User: How does an antibody grip a helical surface where greasy side chains, which favor burial, lie among lysines and glutamates, which favor water or an opposite charge? My target is the bacterial large ribosomal subunit protein uL29.

Target: MAFTKKVKQVYQNMTIEELKKELDKLTKEYISMNIQKSVKAPDNPMKIRNTRRLIALIKTLIREKELGIRK

Starting Fv: VH: EVQLQQSGAELVKPGASVKLSCKASGYDITSYEMHWVKQRPGRGLEWIGRIIPLIDYDKYNEKFKSKATLTVDKPSSTAYMQLSSLTSEDSAVYYCARQRDSPGGALDYWGQGTTLTVSS VL: QAVVTQESALTTSPGETVTLTCRSSTGAVTTDYNVNWVQEKPDHLFTGLIGGTSKRVPGVPARFSGSLIGNKAALTITGAQTEDEAIYFCALGKDGNWVFGGGTKLTVL

Predicted starting complex, target first:
Amino acid sequence: MAFTKKVKQVYQNMTIEELKKELDKLTKEYISMNIQKSVKAPDNPMKIRNTRRLIALIKTLIREKELGIRK
Amino acid sequence: EVQLQQSGAELVKPGASVKLSCKASGYDITSYEMHWVKQRPGRGLEWIGRIIPLIDYDKYNEKFKSKATLTVDKPSSTAYMQLSSLTSEDSAVYYCARQRDSPGGALDYWGQGTTLTVSS
Amino acid sequence: QAVVTQESALTTSPGETVTLTCRSSTGAVTTDYNVNWVQEKPDHLFTGLIGGTSKRVPGVPARFSGSLIGNKAALTITGAQTEDEAIYFCALGKDGNWVFGGGTKLTVL
Repeated sequence: MAFTKKVKQVYQNMTIEELKKELDKLTKEYISMNIQKSVKAPDNPMKIRNTRRLIALIKTLIREKELGIRK
Repeated sequence: EVQLQQSGAELVKPGASVKLSCKASGYDITSYEMHWVKQRPGRGLEWIGRIIPLIDYDKYNEKFKSKATLTVDKPSSTAYMQLSSLTSEDSAVYYCARQRDSPGGALDYWGQGTTLTVSS
Repeated sequence: QAVVTQESALTTSPGETVTLTCRSSTGAVTTDYNVNWVQEKPDHLFTGLIGGTSKRVPGVPARFSGSLIGNKAALTITGAQTEDEAIYFCALGKDGNWVFGGGTKLTVL
């Protein structure tokens, strides 16, 4: 999944519950890609980097919504 | 300009499956959420679920999790809902509806509905 | 699952102001909900009017307004017109789940 402005907007509009579901999904994908990286030639390094960035964004959004800083 | 064109009426037997379609035109189907809604006379509207194609996200009403499967074919700009193990309780008019891509977005455009009749 | 309750029917006259309400069985309708109002006209012609409690869909006439009143969501039609005769559904979205009300049949005489 590409890390685009539109993708960021979709996650920004999600609820905390939805964001937690997505965080779990992307975390599992990220772990899987890191395991594959240790035994294969590099795949698309932008995909791994983009997944890491999405995880960080989602964690920040969850925290901001929990604190009431972001609606 | 925005239009959701749904597939024609279906007459099916109990126990079968059916796949209803909703073709979007006038906008990019991947940029908006798509909802599916069931209408039976005297029972109002029931929300079935939604799909966000851009991030491969779906969410279902618990009542419909084992009944409905939502998909989107991006090249044809068509959303689908498959209903399985049909019973007479599944006889209804089914709608697709677009949700605007802003916080607190409205279900602004609706398809014309598809009538499903499940007869024994 | 929550039950969303609306008036079964309301009657008004052209030029009058009418308010339709939307109540949740689980408690007050708050700003945590994405409150939607949808109009159904014959035959099965559904049009979104309002989302986010009070945001009109572009092209919806200004006489339609949405708000929270007490523990309920409300749709107010200021200066009802004969073409406003329709069924009006509210829908409450929260945490990615949606529940529709039973609909209010508005008659304009």

Advisor: It has to cover the nonpolar atoms without stranding the charges. Every structure and binding effect here is computed, and none is measured. Numbering runs sequentially along each chain; binder residues carry VH or VL, and unlabelled residues are the target's.

Initially, CDR-H2 supplies most contacts. VH Leu54, VH Ile55 and VH Tyr57 cover a stretch that includes Val7, Val10, Tyr11 and Met14. VH Arg50 forms a salt bridge with Glu18, and VH Asp101 forms one with Lys6. Each mutant is compared with the template, the best design so far.

User: What happens with leucine in place of VH Tyr57 and tyrosine in place of VH Pro103?

Advisor: Predicted binding is reduced. VH Tyr57, in CDR-H2, lies against Met14, Glu18, Lys21 and Glu22, while VH Pro103, in CDR-H3, grazes Asn13. The mutant cannot be placed reliably, so its contacts are unknown and neither mutation can be singled out. The template stays.

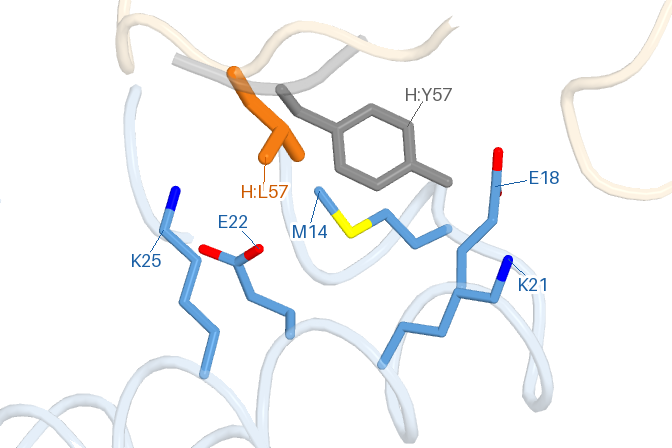
Leucine in place of VH Tyr57 near Met14, Glu18, Lys21, Glu22 and Lys25, with the old side chain gray, the new one orange and target residues blue. Here and below, any dashes link polar atoms that lie close in one sampled model; some don't hold up in repeat predictions, and the text doesn't count them.

User: And phenylalanine in place of VH Tyr57?

Advisor: Predicted binding is greatly improved, and this becomes the template. The ring keeps Met14, Glu18 and Glu22, though not Lys21. VH Lys59 gains a salt bridge to Glu18, while VH Asp101 loses its bridge to Lys6. Only a hydroxyl is removed, so perhaps the site suits a ring with no polar group to strip of water.

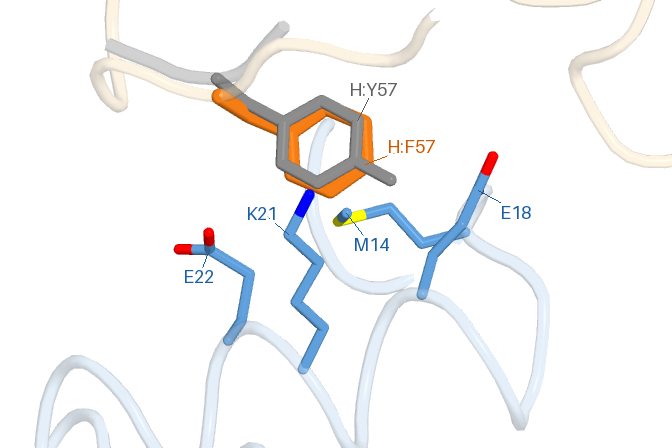
Phenylalanine in place of VH Tyr57, with Met14, Glu18, Lys21 and Glu22.

User: What about tyrosine in place of VH Glu33 and alanine in place of VH Asp58?

Advisor: The pair is expected to enhance affinity, and both are carried forward. In CDR-H1, VH Tyr33 brushes Asn13, where the glutamate had no lasting contact. VH Ala58 gives up a salt bridge and a backbone hydrogen bond to Lys21, and VH Lys59 loses its bridge to Glu18. However, VH Asp28 and VH Thr30 now engage Lys6, and VH Ile52 meets Met14. These gains may outweigh the losses, but neither mutation can take the credit alone.

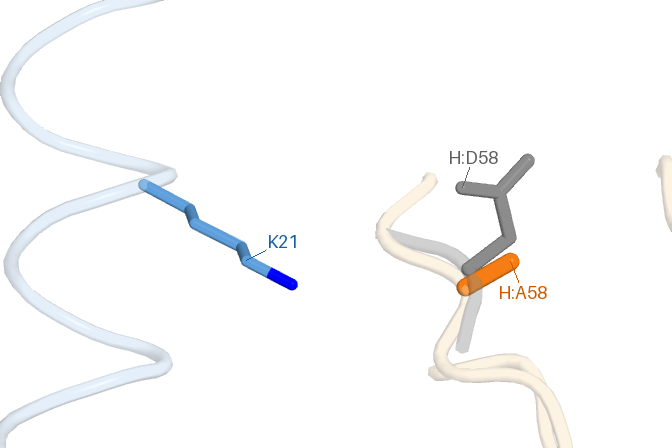
Alanine in place of VH Asp58, with Lys21.

User: How does serine in place of VL Gly96 fare?

Advisor: It is predicted to be advantageous and joins the template. The CDR-L3 glycine only skims Thr15 and Glu18, whereas serine hydrogen-bonds to Glu18. A small donor beside that carboxylate plausibly more than repays the packing that VH Lys59 loses there.

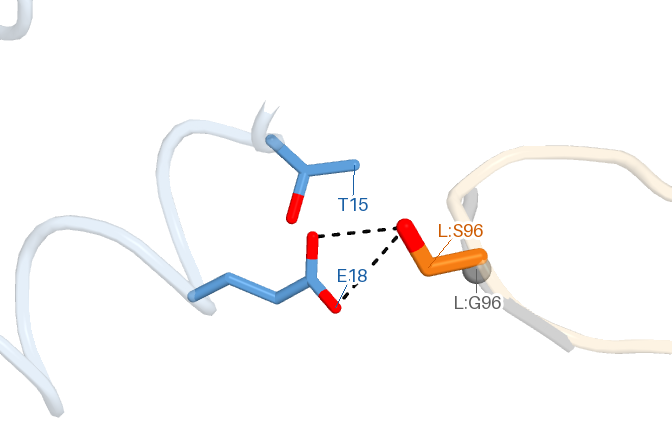
Serine in place of VL Gly96, with Thr15 and Glu18.

User: Suppose we put tyrosine in place of VH Arg50 and phenylalanine in place of VH Leu54.

Advisor: That mutant is far less likely to bind, by the model, and is dropped. In the template, the arginine pairs with Glu18 and the leucine rests against Lys6 and Val7. No dependable arrangement emerges for the mutant, so lost charge and added bulk both remain suspects.

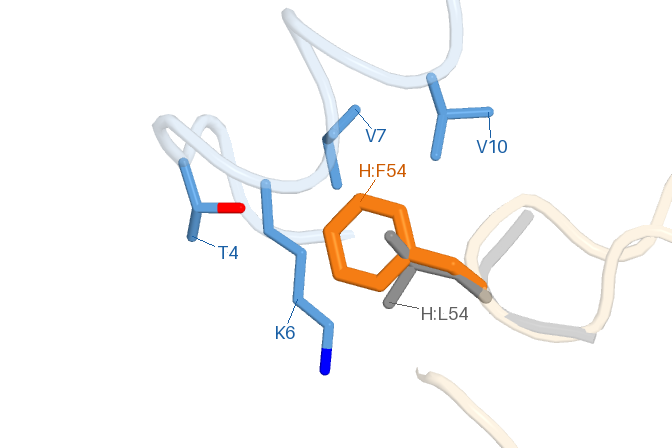
Phenylalanine in place of VH Leu54, with the mutant laid onto the template's pose beside Thr4, Lys6, Val7 and Val10.

User: What does isoleucine in place of VL Val29 do?

Advisor: Predicted binding is essentially unchanged. Neither side chain at this CDR-L1 position keeps contact with the target, so the extra carbon presumably has nothing there to act on. Valine stays.

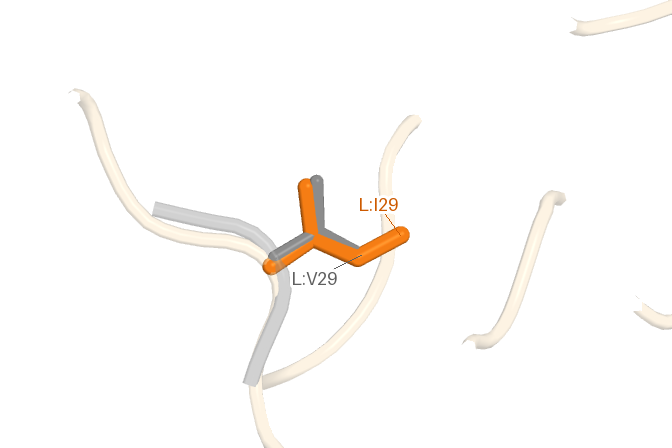
Isoleucine in place of VL Val29, with no target residue close enough to draw.

User: And serine in place of VH Asp28 with histidine in place of VH Lys59?

Advisor: Together they are predicted to be very damaging and are not kept. Serine loses the salt bridge to Lys6. The CDR-H2 lysine lightly touches Glu17 and Glu18, and histidine just as lightly touches Glu18 and Lys21. The hydrogen bond from VH Thr30 to Lys6 and the contact of VH Ile52 with Met14 also disappear. Removing two charges that complement the target may be the cost, though their shares are unknown.

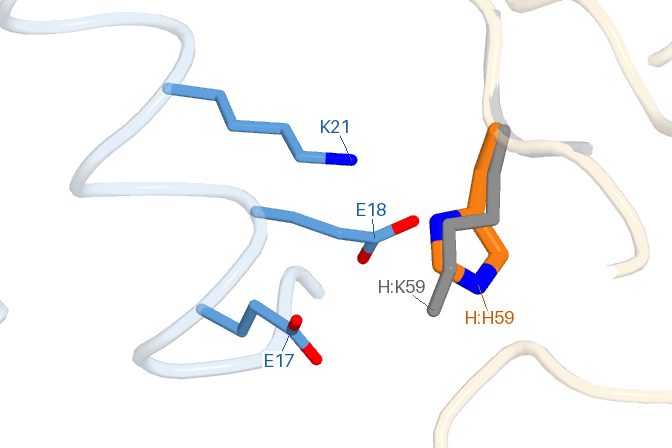
Histidine in place of VH Lys59, with Glu17, Glu18 and Lys21.

User: What about aspartate in place of VH Ser31 and leucine in place of VH Pro103?

Advisor: They are predicted to be tolerated, with no clear gain, so the template stands. In CDR-H1, a hydrogen bond to Lys6 becomes a salt bridge. Leucine sits against Asn13 as proline does, but VH Asp101 loses its backbone hydrogen bond to that residue. Lys6 already has an acidic partner, so a second may add little.

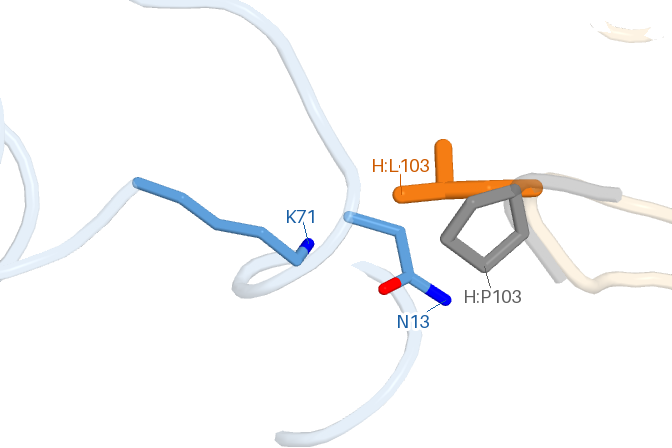
Leucine in place of VH Pro103, with Asn13 and Lys71.

User: And glutamine in place of VH Ser31?

Advisor: Expected affinity stays about level, and serine is retained. Glutamine keeps the hydrogen bond to Lys6 and also lies along it. That lysine gains a salt bridge with VH Asp101 but loses VH Asp28 and VH Thr30, which looks like an even exchange of partners.

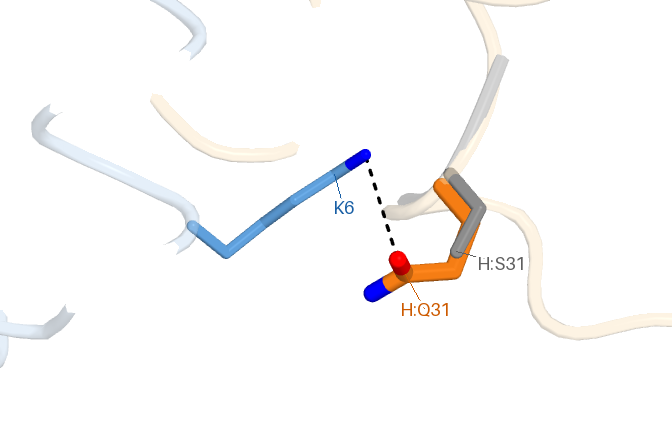
Glutamine in place of VH Ser31, with Lys6.

User: What comes of tyrosine in place of VH Phe57 and glycine in place of VH Pro103?

Advisor: Predicted binding is sharply reduced, so neither is adopted. Tyrosine covers the same residues as the template's phenylalanine: Met14, Glu18, Lys21 and Glu22. Glycine loses Asn13, and VH Thr30 lets go of Lys6. The result fits the earlier preference for phenylalanine, but a floppier CDR-H3 could also contribute.

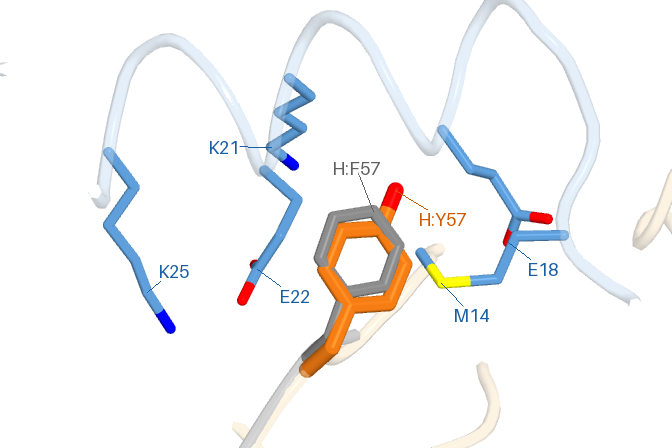
Tyrosine in place of VH Phe57, with Met14, Glu18, Lys21, Glu22 and Lys25.

User: How about methionine in place of VH Asp101?

Advisor: By the model, this mutant is about as likely to bind as the template, which stays. A backbone hydrogen bond to Asn13 gives way to nonpolar contact with Val10, and VH Pro103 no longer rests against Asn13. Gain and loss seem to cancel.

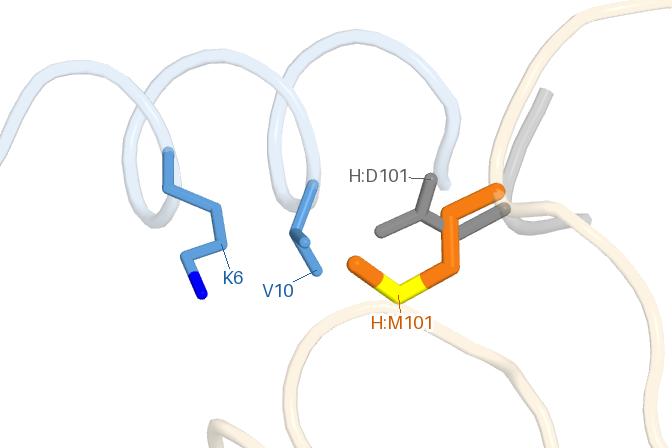
Methionine in place of VH Asp101, with Lys6 and Val10.

User: What does leucine in place of VH Phe57 do?

Advisor: It is expected to reduce affinity greatly and is discarded. Of the ring's neighbors, leucine keeps only Met14. VH Ile52 loses Met14, and the backbone hydrogen bonds linking VH Ile55 and VH Asp56 to Lys25 break. Being hydrophobic is apparently not enough: a broad, flat ring may be needed to span the helix and seat the loop.

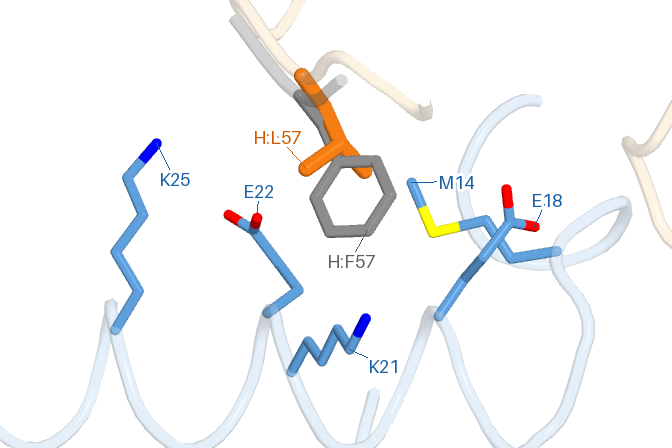
Leucine in place of VH Phe57, with Met14, Glu18, Lys21, Glu22 and Lys25.

User: And glutamine in place of VH Arg50?

Advisor: The mutation is predicted to be highly damaging, so arginine stays. Shorter and neutral, glutamine loses the salt bridge to Glu18 and finds no stable partner. VH Ile52 slips off Met14, and VH Asp101 off Asn13. VH Lys59 picks up a bridge to Glu18 and VH Thr30 gains a backbone hydrogen bond to Lys6, but these apparently cannot compensate.

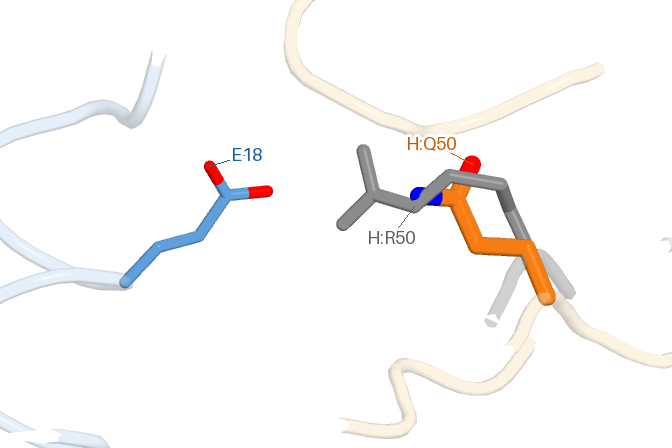
Glutamine in place of VH Arg50, with Glu18.

User: What about histidine in place of VH Arg50?

Advisor: Predicted binding is greatly reduced, and the template holds. Histidine, short and mostly uncharged, only grazes Glu18. VH Lys59 settles against that glutamate, while VH Asp101 again loses Asn13. Both single replacements suggest that this position needs arginine's reach and positive charge.

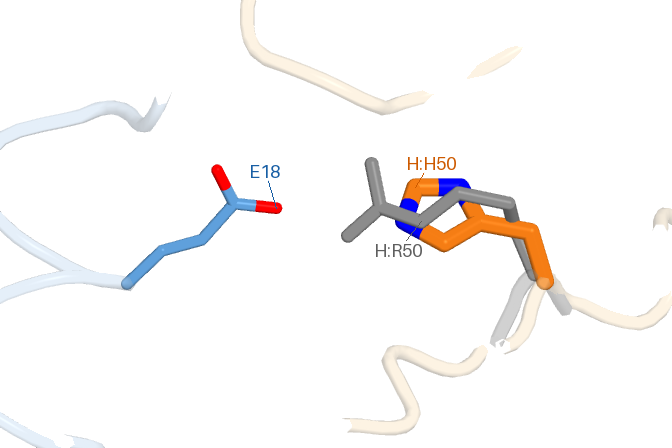
Histidine in place of VH Arg50, with Glu18.

User: What happens with phenylalanine in place of VH Ile55 and tyrosine in place of VH Phe57?

Advisor: The model makes this mutant much less likely to bind, and it is set aside. In the template, the isoleucine nestles among Met1, Val10, Tyr11 and Met14, beside the ring that spans Met14 to Glu22. The mutant has no trustworthy placement. A second ring might crowd the patch, but tyrosine at VH position 57 is already disfavored alone, so that remains a guess.

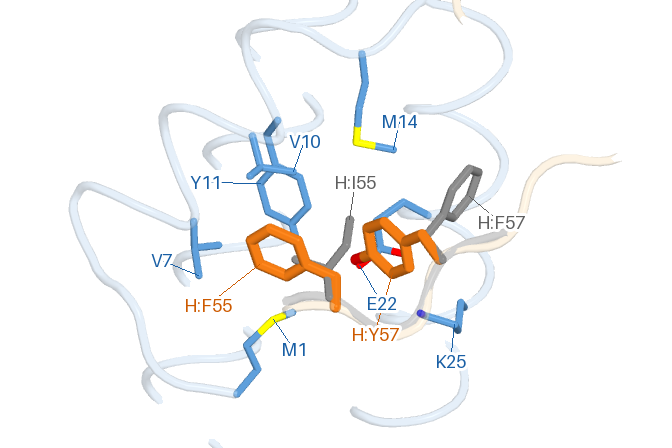
Phenylalanine in place of VH Ile55 and tyrosine in place of VH Phe57, with the mutant laid onto the template's pose beside Met1, Val7, Val10, Tyr11, Met14, Glu22 and Lys25.

User: And asparagine in place of VH Ser102?

Advisor: Predicted binding hardly moves, so serine remains. Both small polar residues just brush Asn13 from CDR-H3, probably too marginally to matter.

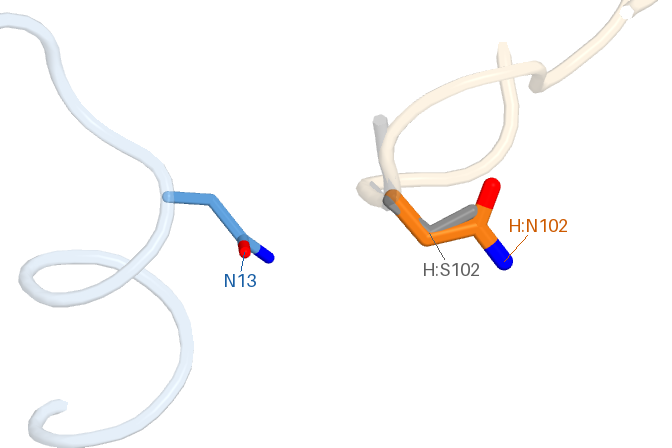
Asparagine in place of VH Ser102, with Asn13.

User: What about asparagine in place of VH Ile52 and serine in place of VH Asp56?

Advisor: The pair is expected to reduce affinity severely and is not kept. Asparagine leaves the isoleucine's nonpolar partners, Val10 and Met14, for Glu18, and serine loses the backbone hydrogen bond to Lys25. The binder shifts: VH Tyr33 engages Glu18 and VH Leu54 meets Tyr11, while Lys6 loses VH Asp28, VH Thr30 and VH Leu54. A polar amide may suit that greasy patch poorly, though the two effects cannot be separated.

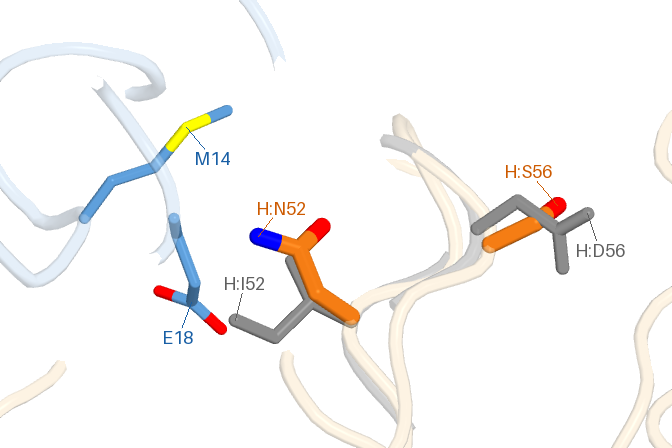
Asparagine in place of VH Ile52 and serine in place of VH Asp56, with the template laid onto the new pose beside Met14 and Glu18.

User: Which design is best overall?

Advisor: It has phenylalanine in place of VH Tyr57, tyrosine in place of VH Glu33, alanine in place of VH Asp58 and serine in place of VL Gly96. Its predicted binding is greatly improved over the start, and its interface is modelled with confidence.

Final Fv: VH: EVQLQQSGAELVKPGASVKLSCKASGYDITSYYMHWVKQRPGRGLEWIGRIIPLIDFAKYNEKFKSKATLTVDKPSSTAYMQLSSLTSEDSAVYYCARQRDSPGGALDYWGQGTTLTVSS VL: QAVVTQESALTTSPGETVTLTCRSSTGAVTTDYNVNWVQEKPDHLFTGLIGGTSKRVPGVPARFSGSLIGNKAALTITGAQTEDEAIYFCALGKDSNWVFGGGTKLTVL

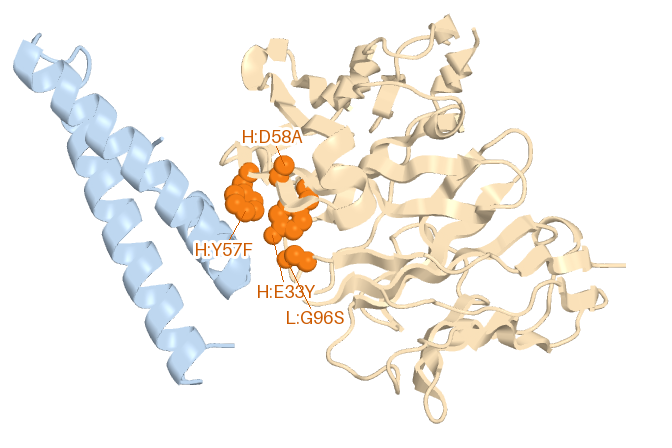
The whole final complex, with the target pale blue, the binder pale orange and side chains that differ from the start as orange spheres.

User: So what does this target want from a binder?

Advisor: The predictions favor a nonpolar CDR-H2 core ringed by polar partners. VH Ile52, VH Leu54 and VH Ile55 lay aliphatic side chains over the patch from Met1 to Met14, and VH Phe57 extends that cover to Glu22, with loop backbone bonding to Lys25. Glu18 is best met by the long cation of VH Arg50 and the small hydroxyl of VL Ser96. Lys6 takes an acid and hydroxyls from VH Asp28, VH Thr30 and VH Ser31.

VH positions 31, 101 and 102 and VL position 29 accept the substitutions tried, without benefit. The predictions argue most directly against tyrosine or leucine at VH position 57 and against shorter, neutral residues at VH position 50. With less certainty, since these come only in pairs, they also discourage rings at VH positions 54 and 55, a polar residue at VH position 52, and removing the charges of VH Asp28 and VH Lys59.